Target, a DUF222 domain-containing protein from Cryobacterium (possibly one domain of it): MTLTAPPAAAGSMPEPEGSRVAAVAQAGAILASAFDGVRFGHLDDSEAVAVLAALEELGRRVDGARLRATTDIGVRAETDLGSGSLAYRNGCRTRIEFITQLAGISGREAKRRLKLGETAVERTPLGLPVPARYSVIAAGLSSGELGVESAEIIATTLTALHGKVLQDDLDHVERALVATATGAITPETAGLPGAGIRFAPDLLRAQALEWQAASTPTAPPPPTT

Starting design, a 63-residue minibinder: MTEEKRKYKRELNIVVMQLEHDLDLDDSPFAKRVVKTLKRYVDENNFQAFDQFYLSVKIAYGV

A model of the two together, with the target as the first chain:
Amino acid sequence: MTLTAPPAAAGSMPEPEGSRVAAVAQAGAILASAFDGVRFGHLDDSEAVAVLAALEELGRRVDGARLRATTDIGVRAETDLGSGSLAYRNGCRTRIEFITQLAGISGREAKRRLKLGETAVERTPLGLPVPARYSVIAAGLSSGELGVESAEIIATTLTALHGKVLQDDLDHVERALVATATGAITPETAGLPGAGIRFAPDLLRAQALEWQAASTPTAPPPPTT
Amino acid sequence: MTEEKRKYKRELNIVVMQLEHDLDLDDSPFAKRVVKTLKRYVDENNFQAFDQFYLSVKIAYGV
Repeated sequence: MTLTAPPAAAGSMPEPEGSRVAAVAQAGAILASAFDGVRFGHLDDSEAVAVLAALEELGRRVDGARLRATTDIGVRAETDLGSGSLAYRNGCRTRIEFITQLAGISGREAKRRLKLGETAVERTPLGLPVPARYSVIAAGLSSGELGVESAEIIATTLTALHGKVLQDDLDHVERALVATATGAITPETAGLPGAGIRFAPDLLRAQALEWQAASTPTAPPPPTT
Repeated sequence: MTEEKRKYKRELNIVVMQLEHDLDLDDSPFAKRVVKTLKRYVDENNFQAFDQFYLSVKIAYGV
């Protein structure tokens, strides 16, 4: 016969500090206290710029983690698991319904995350790892160097190229677009115009369209007399 | 066009010729179209588009 721990004693017992829920809650508290009593308009230009840049970096890390977590919930909530489906166990008919209620997001946003996760997130169905199809994108998302908007642009581009170029070409394009989106410096590009500059999504999309255009033959011009 | 732009255009033509050689284009229609696109940007004096795409191409092929 095993005695149950008293409720107060369970709350007072040391738990591993690595509790992931507690760590996320603590990060939220740190963020809130960092701006307590602060009016952003009173910051000087240098600090205002640095604060926004730091918040964007943190946001990319949160977005990457959120994408991985949503993708995993989506795997657990697949309806072909039957009674083992996390969606069914929580009274939901579909994984989209469950994710929207859990995360407080629209069905469109839930679908958007699951679609990106199909190619850009390692999944572990039934505990067995399935690597991301676009592993360079996945690494960028996990490190917070690559934003979700840019990741979607790149993943969409690679999917559009699939079957039109060799796999080696596809791998080259993935590496190049991720490096450009993150402002990575390589030996090959040192000193070139734009080297080390992070391409924002609008510029990245323009570059991705160039790669897509190269995947199809140009129609011949109309004949001239 | 300014003398500085004419000089840059000449440099970019050399860069594209070197890239074409380095990519060994006899077996890759994709790589040939990439080089053709870069040649077009130089011909059109669209140096901003050239610089942006060439950066990506250099990273992609490691040349």

The target site was mostly helical. It offered a nonpolar surface around Trp211, edged by Asp169, His172, Gln207 and Glu210, and a neighbouring patch running from Ala176 through Thr189 to the Leu192–Phe199 loop. The binder met it with helices 2 and 3. Below, positions up to 63 belong to the binder and higher numbers to the target.

All structures and effects were computed, and none was measured by experiment. Each mutant was compared with the template, the best design up to that point.

## Phe30 to Trp

With Phe30 to Trp applied, binding was presumably maintained. In helix 2, Phe30 had lain against the target's Val165, Asp169, Val173, Trp211, Ala214 and Ser215. The larger indole left Ser215, reached Leu161 and hydrogen-bonded to the backbone of Trp211 and Ala214. Binder residues Arg33 and Ser56 each lost a hydrogen bond, perhaps cancelling the gain. The template stayed.

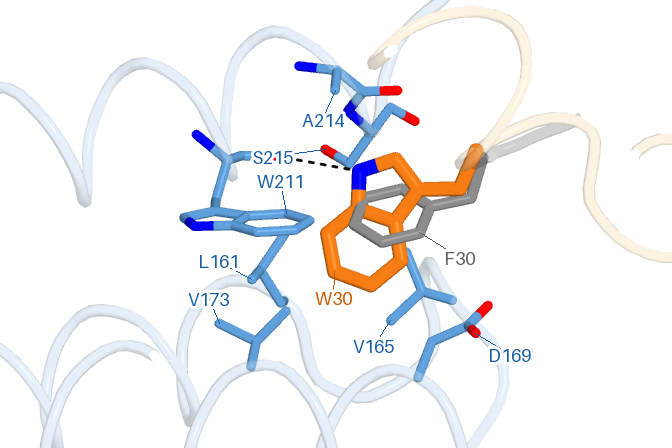
Phe30 to Trp, with the old side chain gray, the new one orange, and target residues including Val165 and Trp211 blue. Throughout, dashed lines are the polar contacts of just the one model drawn; only those that persist from model to model count as bonds in the text.

## Arg33 to Gln, Phe53 to Arg

This pair seemed to do nothing to predicted binding and was not kept. Gln33 only touched Ala214, giving up the arginine's hydrogen bonds to the target backbone. In helix 3, Arg53 still lay against Glu210 and Trp211, as its long aliphatic stem allows, and added a hydrogen bond to Gln207. Ser56 and Tyr61 each lost one.

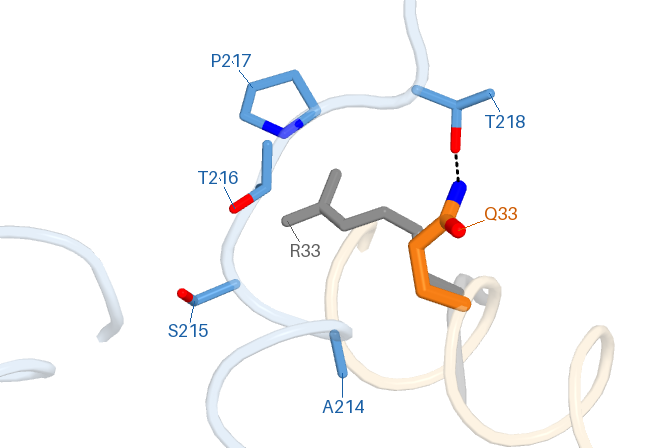
Arg33 to Gln beside target residues Ala214 to Thr218.

## Arg33 to Tyr, Phe53 to Val, Val57 to Ile, Ile59 to Met

This mutant was predicted to bind far more weakly than the template and was discarded. It could not be placed reliably on the target. All four original residues had been in contact, with Phe53 and Val57 both on Trp211, so no single substitution could be blamed.

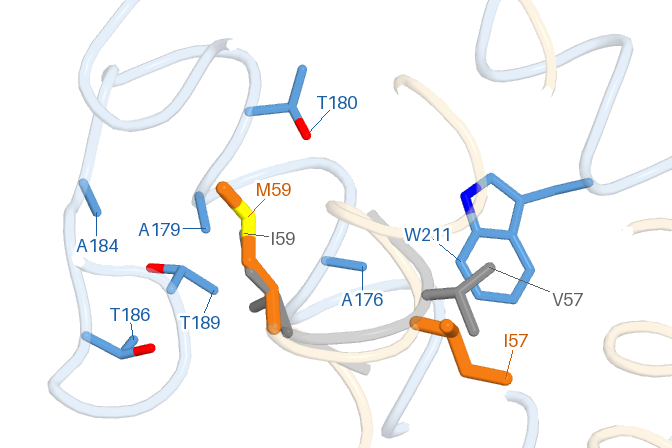
Ile59 to Met and Val57 to Ile, with target Ala176, Ala179, Thr189 and Trp211.

## Ile59 to Leu

Ile59 to Leu improved predicted binding and gave a new template. Leucine kept this helix 3 position against the target's Ala176, Ala179 and Thr189, but lost the contacts with Arg175, and Tyr61 lost its hydrogen bond to Asp169. These losses did not explain the gain. Possibly leucine, which favors helices more than β-branched isoleucine, sat more comfortably here.

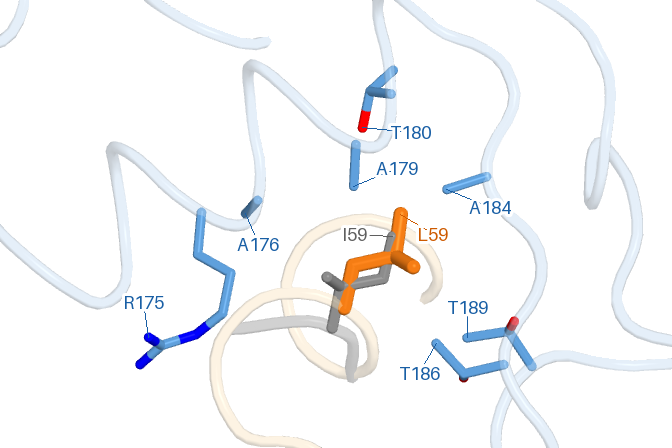
Ile59 to Leu among target Arg175, Ala176, Ala179 and Thr189.

## Arg40 to Tyr, Phe53 to His, Tyr54 to Val, Leu55 to Arg

After these substitutions, predicted affinity was lower, and the mutant was dropped. Tyr40 found the target's Pro221, and His53 hydrogen-bonded to Glu210 but left Trp211. Val54 no longer reached Leu192. Leu55 had nestled among Thr189, Leu192, Gly194 and Ala195, whereas Arg55 touched only Leu192. Lost nonpolar packing was a plausible cause, though the substitutions were not separated.

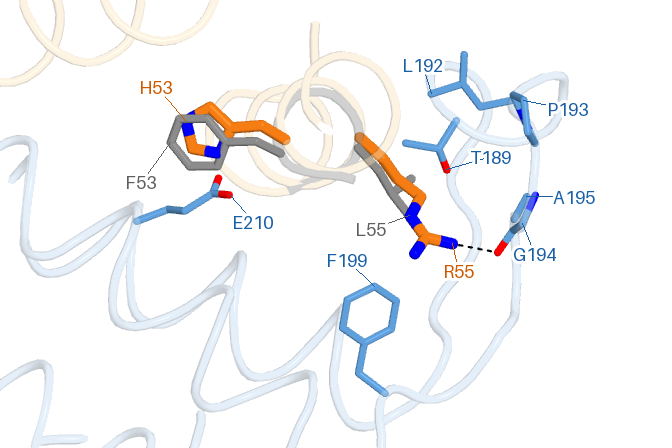
Leu55 to Arg and Phe53 to His, with target Thr189, Leu192, Phe199 and Glu210.

## Phe30 to Ile

With Phe30 to Ile applied, binding was presumably reduced, so the template stood. Isoleucine retained the target's Asp169, Trp211 and Ser215 but fell short of Val165, Val173 and Ala214. The binder's Ser56 also packed less well.

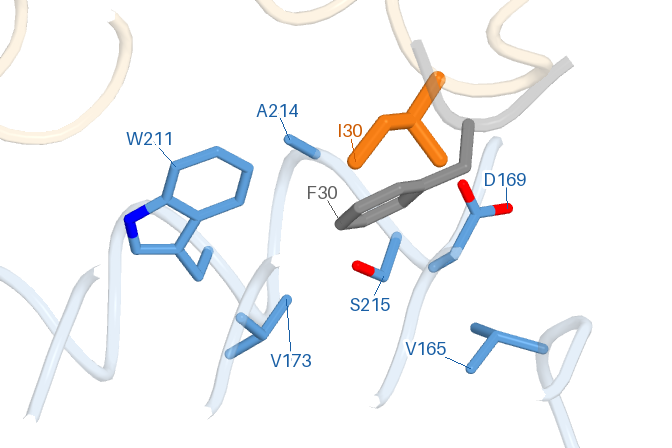
Phe30 to Ile near target Val165, Val173 and Trp211.

## Phe30 to Leu

The Phe30 to Leu substitution seemed to hurt predicted binding and was set aside. Unlike isoleucine, leucine held on to Ala214, but it too missed Val165 and Val173. In this template, the smaller side chains apparently could not span the surface that an aromatic ring covered.

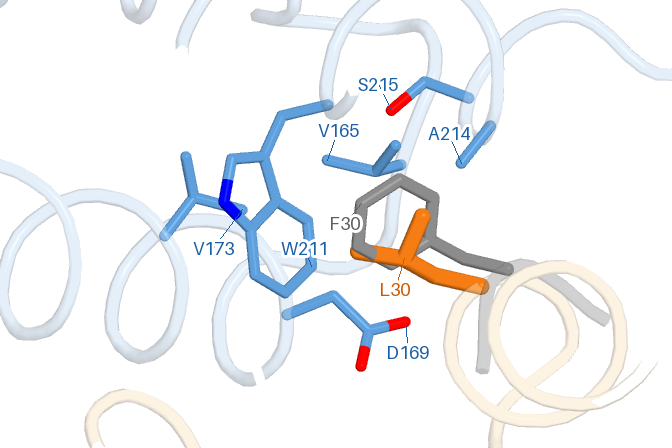
Phe30 to Leu near target Val165, Val173 and Ala214.

## Val57 to Leu, Ala60 to His

This mutant was expected to bind far more weakly than the template and was rejected. No dependable bound arrangement emerged. Val57 had rested on the target's Trp211, and Ala60 against both His172 and Trp211. An imidazole in place of that small methyl group may have crowded the interface, although Leu57 could have contributed.

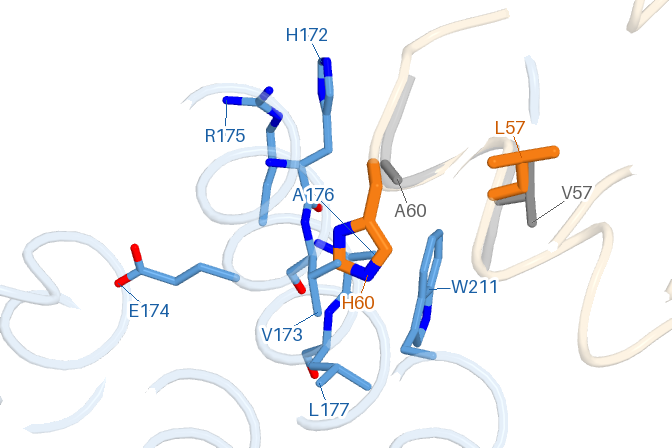
Ala60 to His and Val57 to Leu laid onto the template's pose, with target His172, Ala176 and Trp211.

## Gln52 to Glu, Val57 to Met

Predicted binding held steady with this pair, and the template remained. Position 52 hydrogen-bonded to the target's Gln207 through a backbone contact, which survived the new charge. Met57 only grazed Trp211, and the binder's Ser28 lost a hydrogen bond to Asp169.

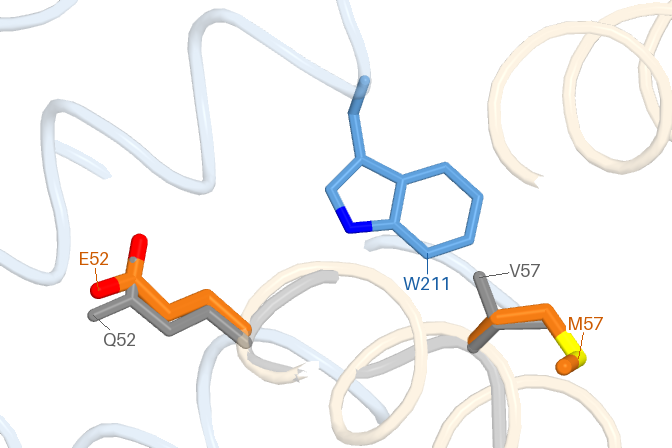
Gln52 to Glu and Val57 to Met, with target Trp211.

## Lys58 to Arg

After Lys58 to Arg, computed affinity was about the same. Both long, basic side chains lay along the target's Glu188 and Leu192. Arginine added a hydrogen bond to the Glu188 backbone without evident benefit, and lysine was retained.

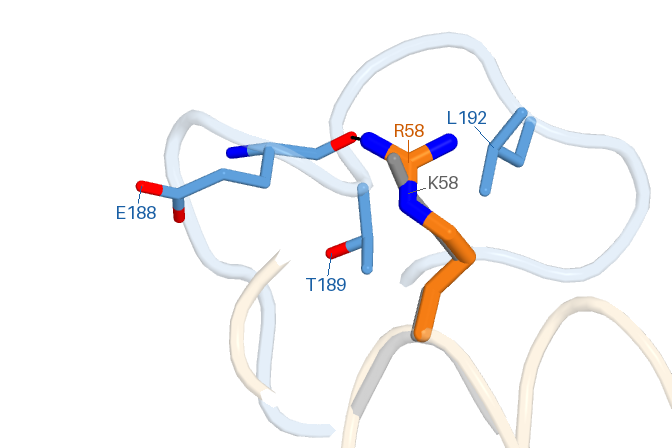
Lys58 to Arg beside target Glu188, Thr189 and Leu192.

## Asp26 to Tyr, Val34 to Ala

With these substitutions applied, binding was presumably enhanced, and the mutant became the template. In helix 1, Asp26 had made no lasting contact, while Tyr26 brushed the target's His172. Ala34 only skimmed Trp211 and Ala214, where valine had pressed on Trp211. Elsewhere, Gln52 reached Phe199 and Tyr61 regained Asp169, though Arg33 lost its bond to Ser215. The binder may have settled slightly differently, but neither substitution was tested alone.

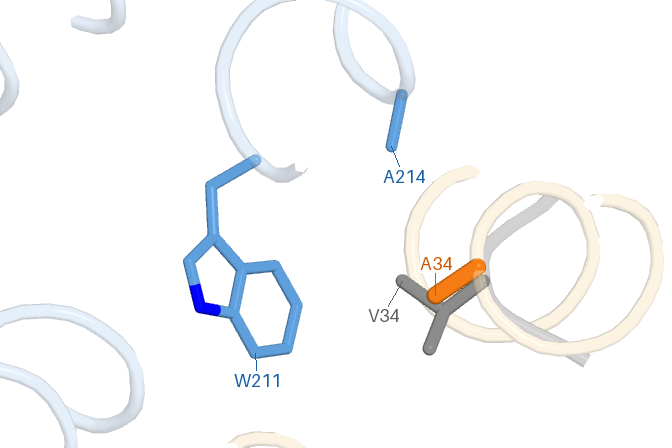
Val34 to Ala beside target Trp211 and Ala214.

## Phe30 to Leu, Arg33 to Gly, Tyr41 to Leu, Ala49 to Ser

This combination seemed to help predicted binding and was carried forward as the template. Leu30 missed the target's Val173 but this time reached Val165. Gly33 gave up nearly all of the arginine's contacts, Leu41 stayed on Glu210 without the tyrosine's hydrogen bond, and position 49 remained off the interface.

Meanwhile, the binder's Thr37 came against Glu210, and Arg40 formed a salt bridge with it. Trimming bulky side chains may have let helix 2 approach more closely. Since Leu30 alone had been unfavorable earlier, its effect probably depended on its neighbours, or was outweighed by them.

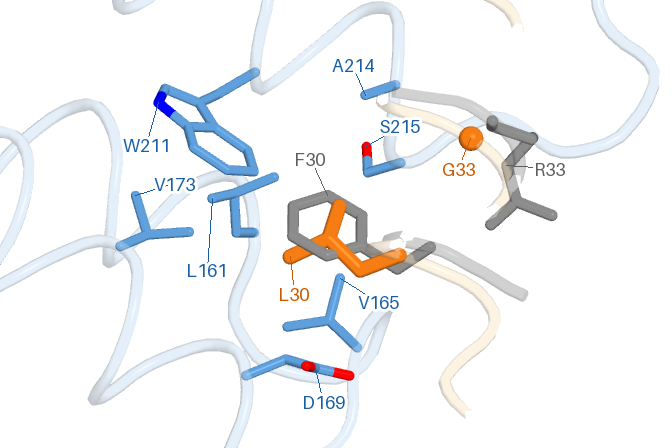
Phe30 to Leu and Arg33 to Gly, with target Val165, Trp211, Ala214 and Ser215.

## Asn45 to Gly

The Asn45 to Gly mutant was predicted to bind on par with the template and was not adopted. Neither residue at this binder loop position made lasting contact with the target.

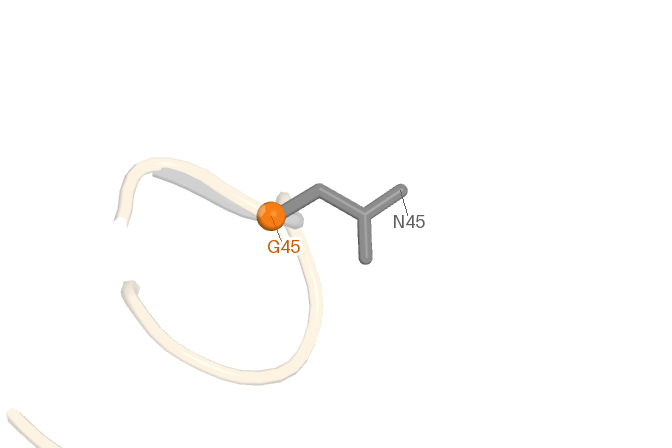
Asn45 to Gly, with no target residue near enough to be drawn.

## Val15 to Ala, Gly62 to Pro

Modelled binding was essentially unchanged by this pair, as was the template. Position 15 in helix 1 stayed clear of the target. Near the binder's C-terminus, the proline ring rested on Glu188, which glycine had only brushed. Tyr26 and Ala34 also made firmer contact, to no net advantage.

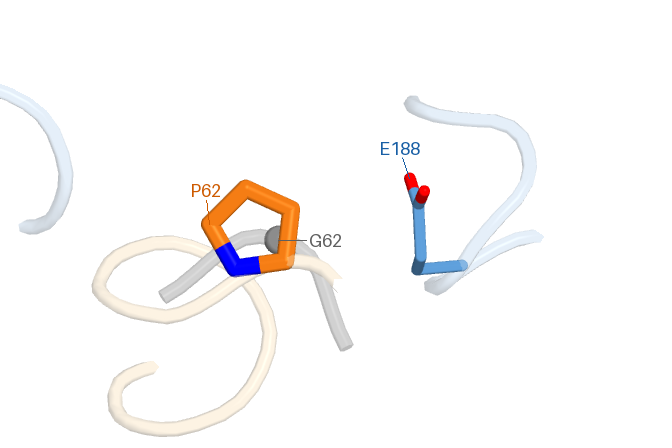
Gly62 to Pro beside target Glu188.

## Pro29 to Arg, Phe53 to Pro, Leu55 to Met, Tyr61 to His

After these substitutions, predicted affinity was far lower, and the mutant was abandoned. Its position on the target was uncertain. Pro29 had been peripheral, but Phe53, Leu55 and Tyr61 had all anchored helix 3. Proline lacks the amide hydrogen needed for helical bonding, making Pro53 a reasonable but unproven suspect.

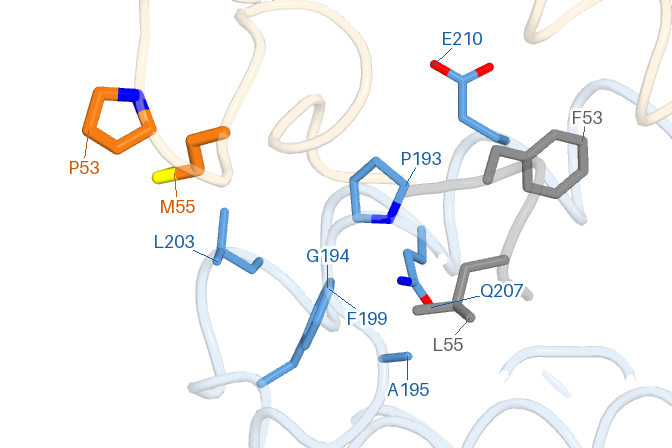
Leu55 to Met and Phe53 to Pro laid onto the template's pose, with target Phe199, Gln207 and Glu210.

## Asn46 to Asp, Tyr54 to Phe

With this pair applied, binding was presumably maintained, and the template was kept. Loop position 46 remained out of contact. Phe54 lay on the target's Leu192 as tyrosine had, suggesting that the hydroxyl was dispensable.

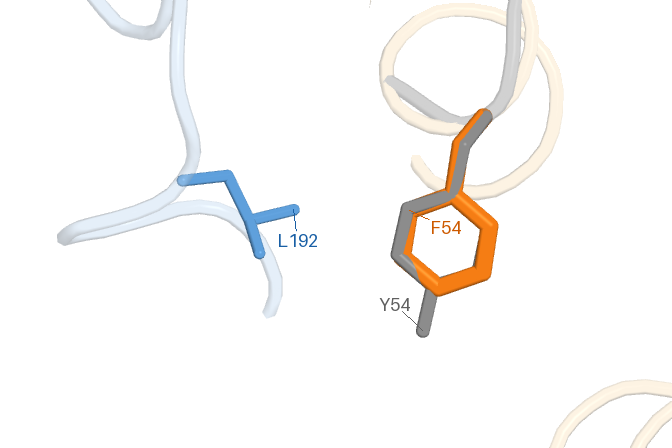
Tyr54 to Phe beside target Leu192.

## The design and its site

The best design combined Asp26 to Tyr, Phe30 to Leu, Arg33 to Gly, Val34 to Ala, Tyr41 to Leu, Ala49 to Ser and Ile59 to Leu. It was predicted to bind far better than the starting design, through a confidently modelled interface.

Final sequence: MTEEKRKYKRELNIVVMQLEHDLDLYDSPLAKGAVKTLKRLVDENNFQSFDQFYLSVKLAYGV

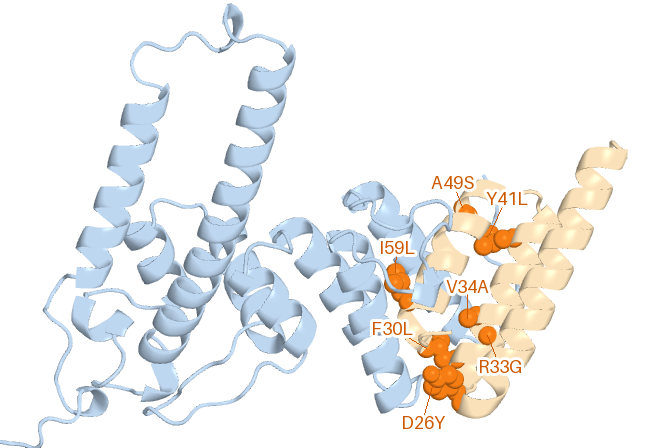
The final complex, with the target pale blue, the binder pale orange and side chains that differ from the start as orange spheres.

The predictions favored an intact, largely nonpolar helix 3 on the binder. Leu55 covered the target's Thr189–Phe199 patch, Leu59 suited Ala176 and Ala179, and either aromatic tried at 54 served Leu192. Phe53, Val57, the small Ala60 and Tyr61 surrounded the target's Trp211. Hydrogen bonds ran from Ser56 to Gln207 and Trp211, and from Ser28 and Tyr61 to Asp169, while lysine or arginine fitted at 58.

In helix 2, the predictions favored a hydrophobic residue at 30 able to reach the target's Val165. That meant an aromatic in the original setting, with leucine accepted alongside small residues at 33 and 34, Leu41, and an Arg40 salt bridge to Glu210.

Extra hydrogen bonds and changes in the binder's loops brought no predicted gain by themselves. Bulk at 60, charge at 55 and proline at 53 appeared only in mutants predicted to bind more weakly, so they seemed best avoided, although none was tested alone.